# Minibinder mutations at the aromatic site of a GyrI-like protein

A glutamate set among tyrosines and tryptophans distinguished the binding site on the target, a GyrI-like domain-containing protein from Paenibacillus. All structures and outcomes below were computed, and none was tested experimentally.

Target sequence: MELYILENTRTNNFIDPDMYSKITGIWQNVQGRPEVANMVIYGVYHNYESNYKGDYDLSIATSSFNTAKKLTVSEQGYTIFKVDRSKENGVFEAWQHIWALEESGELDRTYTLDYEKYDVNGEIEIFIAVNRD

Starting binder sequence: NLEELKEVMLELVEEVMSEEDEDENEDESSVERLLRKIKKARKRFYDYLEENGLDEEDEEIMKEIYKFQSLLRHNIGYFFYQQ

The predicted pose of the binder on its target:
Amino acid sequence: MELYILENTRTNNFIDPDMYSKITGIWQNVQGRPEVANMVIYGVYHNYESNYKGDYDLSIATSSFNTAKKLTVSEQGYTIFKVDRSKENGVFEAWQHIWALEESGELDRTYTLDYEKYDVNGEIEIFIAVNRD
Amino acid sequence: NLEELKEVMLELVEEVMSEEDEDENEDESSVERLLRKIKKARKRFYDYLEENGLDEEDEEIMKEIYKFQSLLRHNIGYFFYQQ
């Protein structure tokens, strides 16, 4: 699957004091594009420096048209977590579940490329890159 | 203790996500309000660590810091998707 980058930023959860302003900035820029209003949008976490402690990129991407920057995303090696749309905190609960499985050893994350898919029908899915064993 | 830290973290994230806002300003955009609430929640979280002698370099504390920051970040994407 090929995704085309609309916006990108690089940050760190521990040491970047501007993380939230940078993240809101790229989402605002995407929202300002009228052509994306009816498209599936992807929030892509990639270029991990290491594990959860390292720097990473967040890209906001589309599959609906070409841009200057492309990501090639594997069709295999993902565990998919559907967000419960009946719950106000569904995205929050999905990530808590992912982390619980990771900490228990049931989910062996590679920290290569993970993404959130925001569908036009309101469905949200989280794709976590994992080792196949 | 660590269990209390987890409860505090979850409570703070939920406050950011809620529509309740004691400091609401009519001249503030919805994005500006989100960022202000995040800043307030982060201050309270780190104040809690300091006040309770929790070491930010302890591996278990670092995991909770990561989760707190990540939950706030993921909800920014969700906030814009809901707009």

The 83-residue binder lay against the target mainly through helix 3, with further contacts from helices 1 and 2. Each candidate was built from and compared with the reference, the best design up to that point. All mutations were in the binder.

## 1. L72->A/I76->F

The L72->A/I76->F candidate was predicted to bind far worse than the reference, the starting design. Both helix 3 positions still touched target Y20, and position 76 kept target I23 and T24, but binder Q69 lost its backbone hydrogen bond to Y20. Shrinking one side chain while enlarging its neighbor may have spoiled the fit.

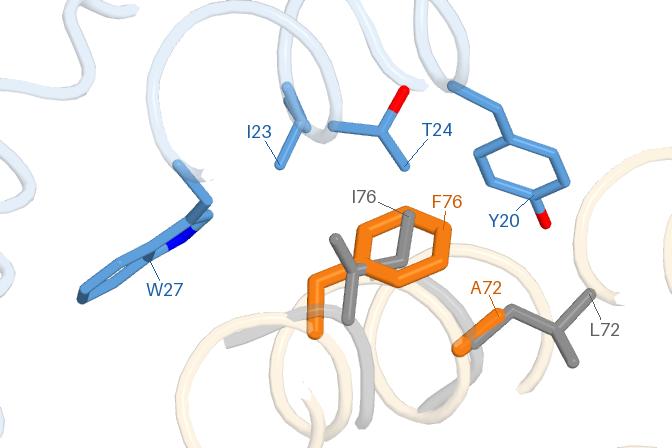
L72->A/I76->F beside target Y20, I23, T24 and W27, with old side chains in gray, new ones in orange and target residues in blue. These views use one predicted model apiece and draw its polar contacts as dashes; the text goes by what most predictions agree on, which may be fewer bonds.

## 2. V31->N

Carrying V31->N, the binder was expected to be weaker than the reference. This helix 2 position rested against target Q28 before and after, while binder M17 lost contact with target N89. The amide found no hydrogen bond, which may have made it a poor substitute for nonpolar valine.

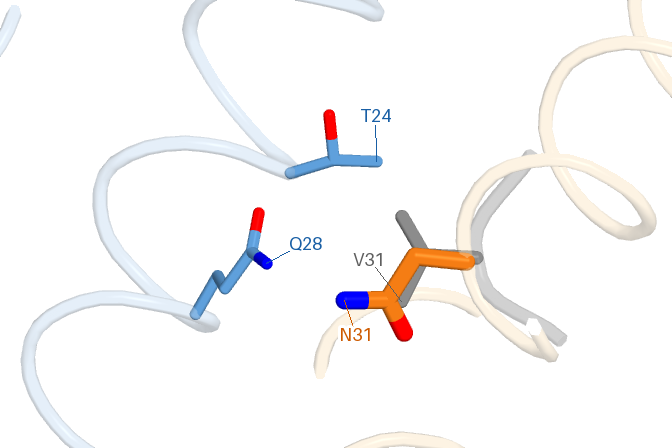
V31->N with target T24 and Q28.

## 3. F80->L

Given F80->L, the binder was predicted to hold the target less well. Late in helix 3, phenylalanine had spanned target T24, W27, Q28 and Q31. Leucine kept T24, W27 and the backbone hydrogen bond to Q31 but no longer covered the glutamines, suggesting that this surface needed the ring's reach.

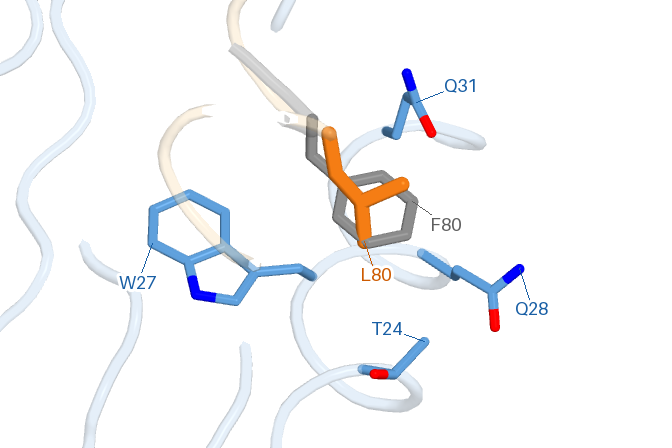
F80->L with target T24, W27, Q28 and Q31.

## 4. Y81->M

Y81->M left predicted affinity about level. At the end of helix 3, tyrosine had touched target Y118, G122 and I124 and hydrogen-bonded to the backbone of D119 and G122. Methionine settled against target W27, I41 and Y118, where hydrophobic contact apparently offset the lost bonds.

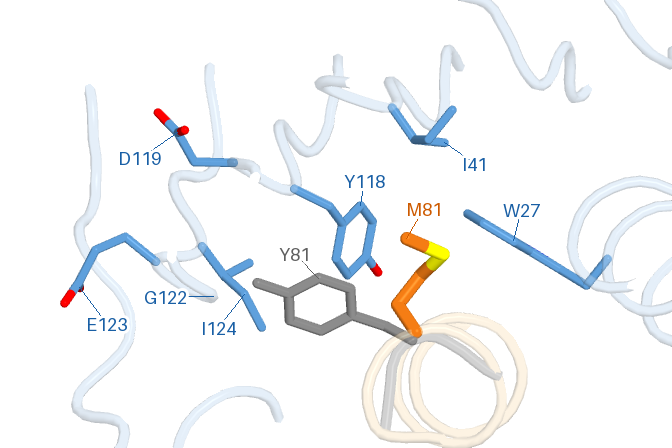
Y81->M with target W27, I41, Y118, D119, G122 and I124.

## 5. E14->S/E19->D

Computationally, the binder carrying E14->S/E19->D bound comparably to the reference. Position 14 in helix 1 only grazed target N89 with either side chain, and loop position 19 made no lasting contact, so little was at stake.

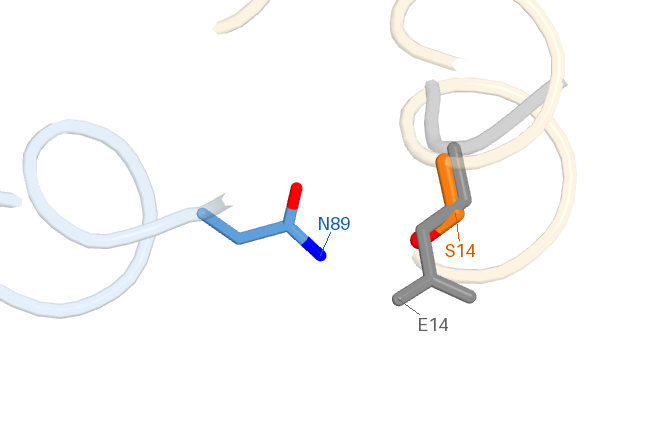
E14->S with target N89.

## 6. M17->R/I76->V

The modelled binding of M17->R/I76->V paralleled that of the reference. In helix 1, arginine kept methionine's contact with target N89 and added a salt bridge and a hydrogen bond to the backbone of target E88. Valine kept target I23 and T24 but lost Y20. The effects may have cancelled, or both may have been small.

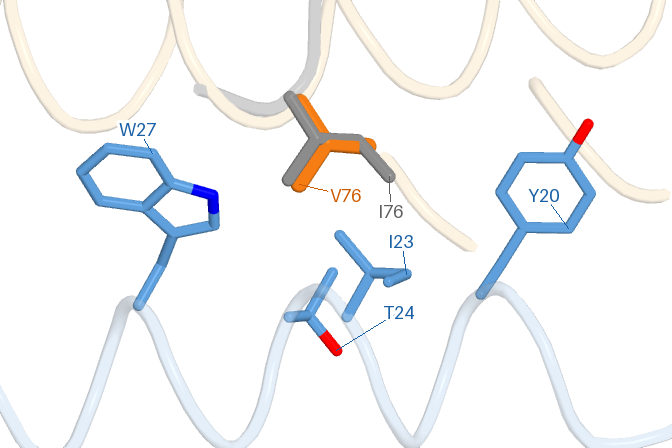
I76->V with target Y20, I23, T24 and W27.

## 7. V31->S/H74->Y

With V31->S/H74->Y, the binder was predicted to be weaker than the reference. Serine hydrogen-bonded to target Q28. In helix 3, tyrosine lay against target Y45, W95 and E116 but lacked histidine's hydrogen bonds to Y45 and E116. Since a polar residue at 31 had already scored poorly alone, the loss could not be assigned to tyrosine.

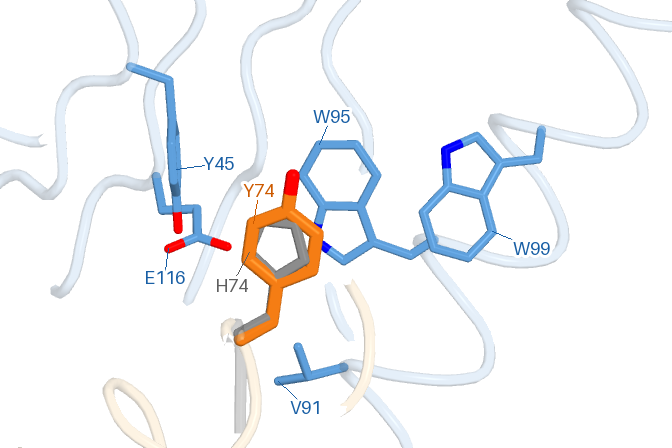
H74->Y with target Y45, W95 and E116.

## 8. Y78->L

Given Y78->L, the binder was expected to bind better, and this candidate became the reference. The helix 3 tyrosine had touched target V91 and I124, whereas leucine touched only V91; binder Q82 gained a hydrogen bond to target R85. A smaller aliphatic side chain may have seated more easily here, although the contacts did not clearly explain the gain.

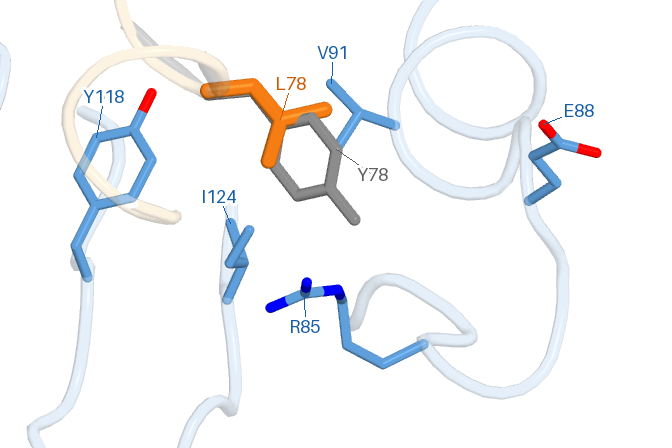
Y78->L with target R85, V91 and I124.

## 9. G77->R

G77->R produced a large loss of predicted affinity. The helix 3 glycine had scarcely reached target W27 and Y118. Arginine pressed against both, hydrogen-bonded to Y118 and formed a salt bridge with target E116, while binder H74 lost its hydrogen bond to target Y45. The new contacts looked favorable, but so long a charged side chain probably crowded the site or was costly to bury.

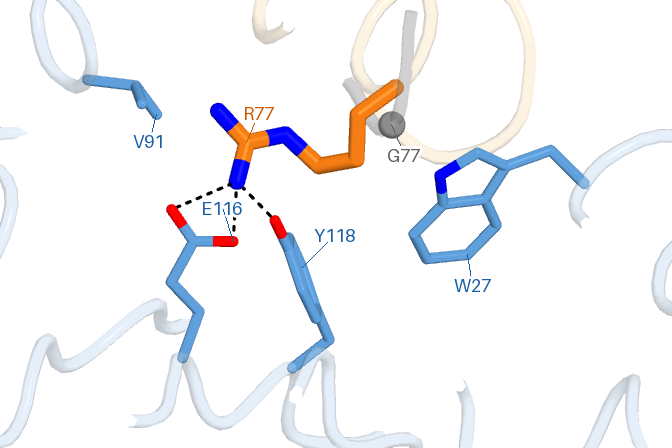
G77->R with target W27, E116 and Y118.

## 10. L72->V/F80->L

Computationally, the binder carrying L72->V/F80->L bound far less favorably than the reference. Leucine at 80 again gave up packing against target Q28 and Q31. Valine still touched target Y20, but binder Q69 lost its backbone hydrogen bond to that residue. The drop exceeded that of F80->L alone on the earlier reference, hinting that shortening L72 was also costly.

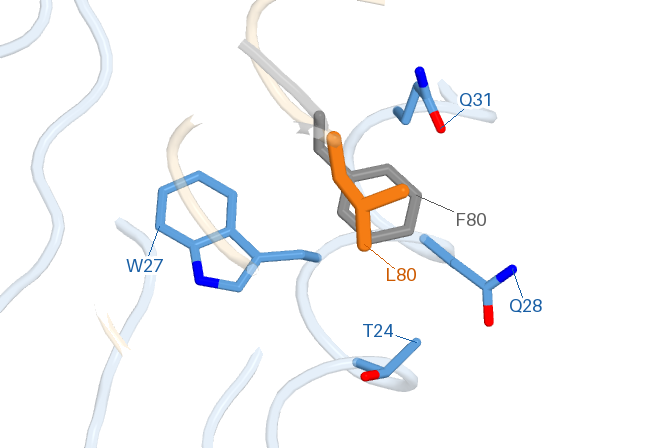
F80->L with target T24, W27, Q28 and Q31.

## 11. M17->R/Q69->A

The M17->R/Q69->A candidate outperformed the reference in predicted binding and replaced it. Arginine kept the contact that methionine now made with target F92 and added hydrogen bonds to target N89 and the E88 backbone. In helix 3, alanine still touched target N13 but gave up glutamine's hydrogen bonds to N13 and Y20, which were apparently dispensable. Neither mutation was tested alone, so the credit remained shared.

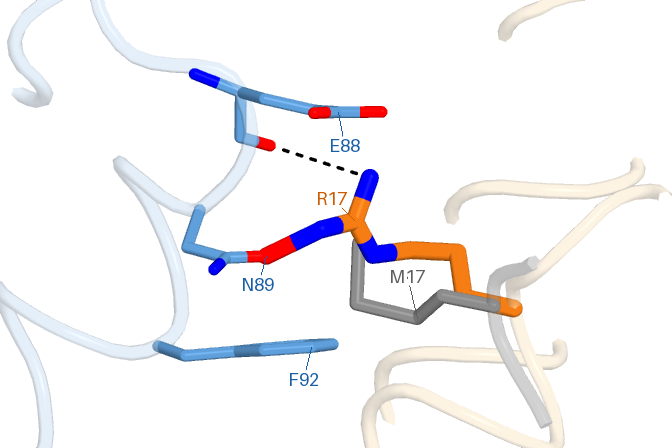
M17->R with target E88, N89 and F92.

## 12. H74->W

Carrying H74->W, the binder was predicted to be about as strong as the reference. Histidine had hydrogen-bonded to target W95 and E116. Tryptophan traded those bonds for broad contact with target V83, V91, F92, W95, E116 and I126, while binder R17 lost its hydrogen bonds to target E88 and N89. Added packing seemed only to balance the polar losses.

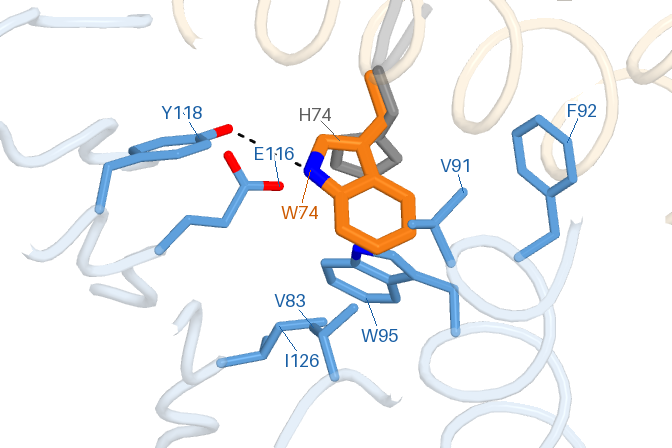
H74->W with target V83, V91, F92, W95, E116 and I126.

## 13. L35->Y/L71->A

Given L35->Y/L71->A, the binder was expected to bind worse. In helix 2, tyrosine kept target Y20 but exchanged T24 for S21. In helix 3, alanine kept target F92 but could not reach W99. Uncovering that tryptophan was a plausible cost, though the mutations were not separated.

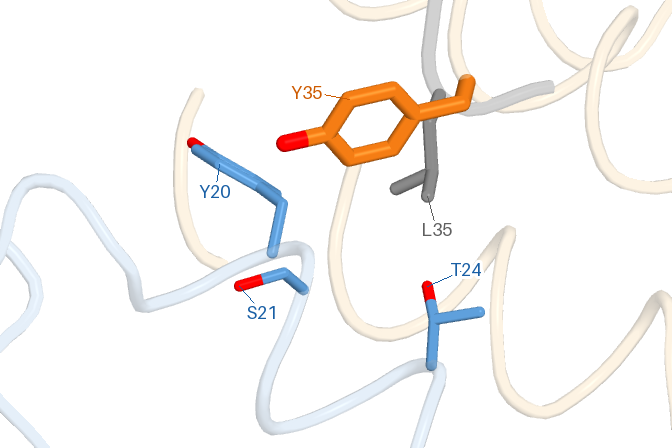
L35->Y with target Y20, S21 and T24.

## 14. M62->P/A69->Q

M62->P/A69->Q caused a large drop in predicted affinity. Methionine had rested against target F14 and K53, which proline hardly reached, and binder E59 lost its salt bridge to K53 and hydrogen bond to target Y52. Glutamine regained hydrogen bonds to target Y20. Proline, which cannot donate a helical hydrogen bond, probably distorted helix 3, although the return to glutamine may have contributed.

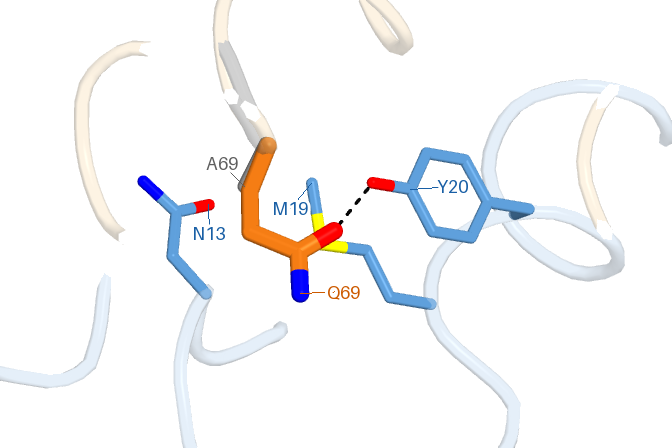
A69->Q with target N13, M19 and Y20.

## 15. R17->K

Computationally, the binder carrying R17->K bound much as the reference did. Lysine preserved the hydrogen bonds to target N89 and the E88 backbone, along with the F92 contact. Either long, basic side chain appeared to serve.

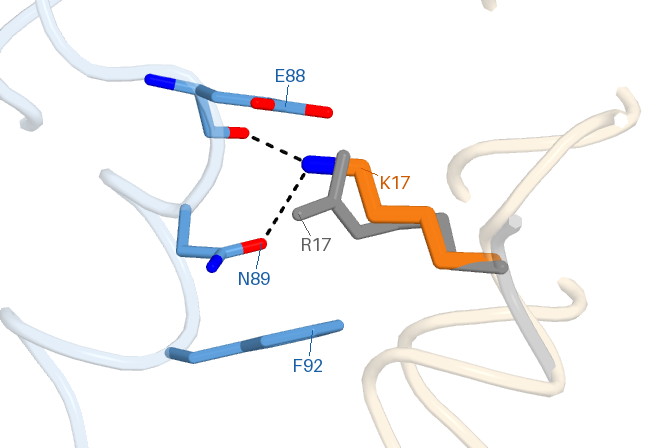
R17->K with target E88, N89 and F92.

## 16. E14->R/L71->F

The predicted binding of E14->R/L71->F matched that of the reference. Arginine left the interface, dropping the hydrogen bond that glutamate had by now formed with target N89. Phenylalanine kept target F92 and W99 and added Q96, suggesting that position 71 had room for a larger hydrophobic group.

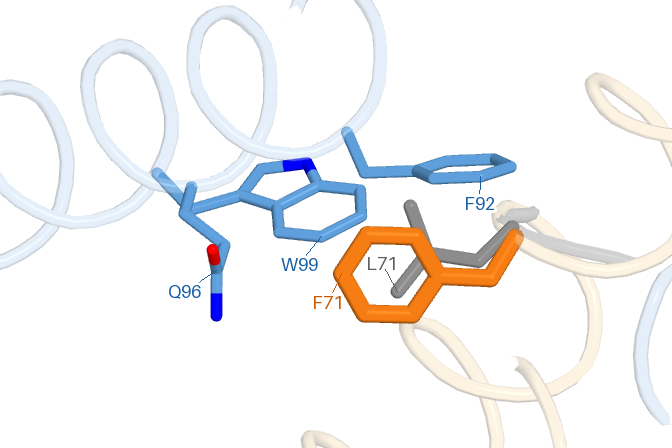
L71->F with target F92, Q96 and W99.

## 17. R73->D/F80->L

With R73->D/F80->L, the binder was predicted to be far weaker than the reference. The helix 3 arginine had hydrogen-bonded to target N13 and Y56 and lain along M19, I23 and Y45. Aspartate touched I23 and hydrogen-bonded to Y45, but lost the rest. Its short reach and reversed charge probably compounded the cost of leucine at 80, which again covered less of the target.

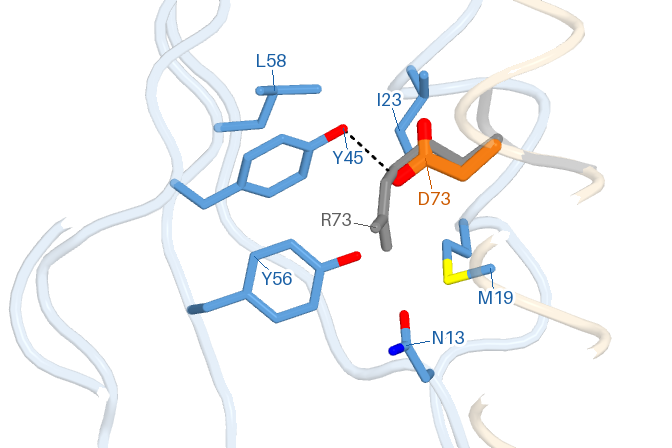
R73->D with target N13, M19, I23, Y45 and Y56.

## 18. H74->Q/G77->N

Given H74->Q/G77->N, the binder was expected to bind better, and this candidate became the reference. Glutamine hydrogen-bonded to target Y45 and E116 while lying against V91, F92 and W95. Asparagine, where glycine had hardly made contact, hydrogen-bonded to target W27, Y45 and E116. Together, the neutral amides appeared to satisfy these polar groups without the bulk or charge of arginine at 77.

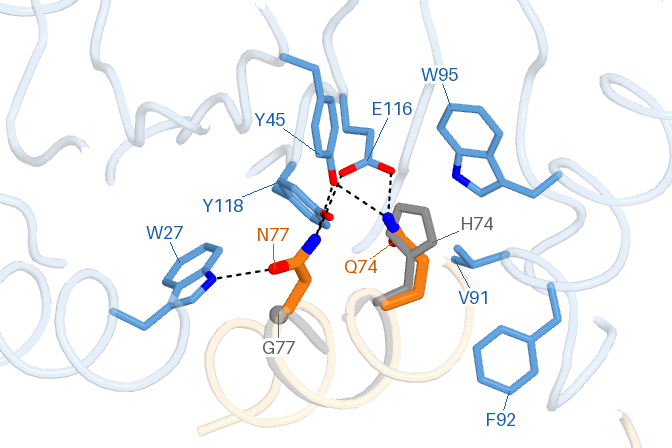
H74->Q/G77->N with target W27, Y45, V91, F92, W95 and E116.

## 19. A69->N/N75->I

A69->N/N75->I left predicted affinity essentially unchanged. Asparagine at 69 hydrogen-bonded to target Y20 and the N13 backbone, and isoleucine firmed up a marginal helix 3 contact with target F92. Meanwhile, binder E14 and Y66 lost hydrogen bonds to target N89 and R109, respectively. Extra bonds at 69 again came with no evident benefit.

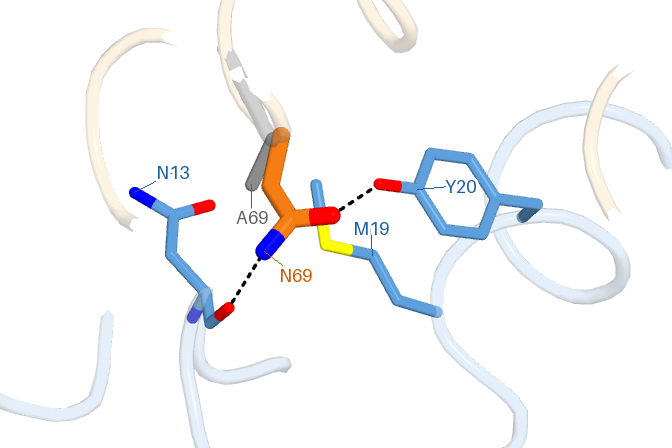
A69->N with target N13, M19 and Y20.

## The final design and what the target favored

Candidate 18 was the best overall, carrying M17->R/Q69->A/H74->Q/G77->N/Y78->L. Its predicted binding was far better than that of the starting design, and its interface was modelled with confidence.

Final binder sequence: NLEELKEVMLELVEEVRSEEDEDENEDESSVERLLRKIKKARKRFYDYLEENGLDEEDEEIMKEIYKFASLLRQNINLFFYQQ

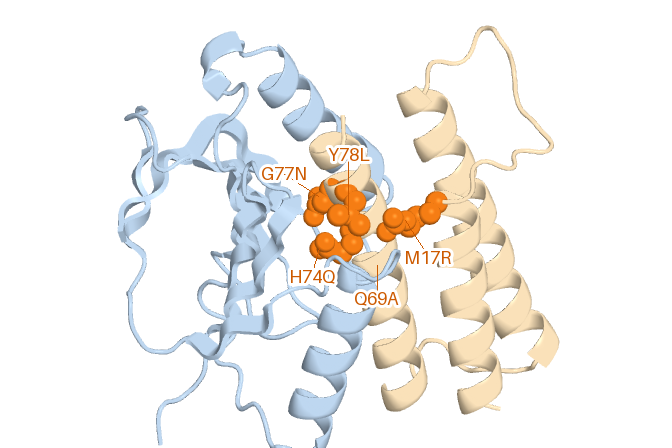
The final complex, with the target in pale blue, the binder in pale orange and side chains that differ from the start as orange spheres.

The predictions favored an unbroken helix 3 with polar residues at the center of the site. Binder Q74 and N77, favored as a pair, supplied neutral hydrogen bonds to target Y45 and E116, while the long R73 reached target N13 and Y56.

Hydrophobic side chains flanked this center: phenylalanine at binder position 80 over target T24 through Q31, leucine at 78 against target V91, and leucine or phenylalanine at 71 against target F92 and W99. Binder L72 and I76 covered target Y20, while M62 and the untested Y66 covered target F14. Arginine or lysine suited binder position 17 beside target E88 and N89, alanine sufficed at 69, and position 81 accepted tyrosine or methionine.

The predictions argued against arginine at binder position 77, leucine at 80 and asparagine at 31. On evidence from paired mutations only, they also disfavored proline at 62, aspartate at 73 and smaller side chains at 71 or 72. Added contacts alone were a poor guide, and matching side-chain size and polarity to each part of the site appeared to matter more.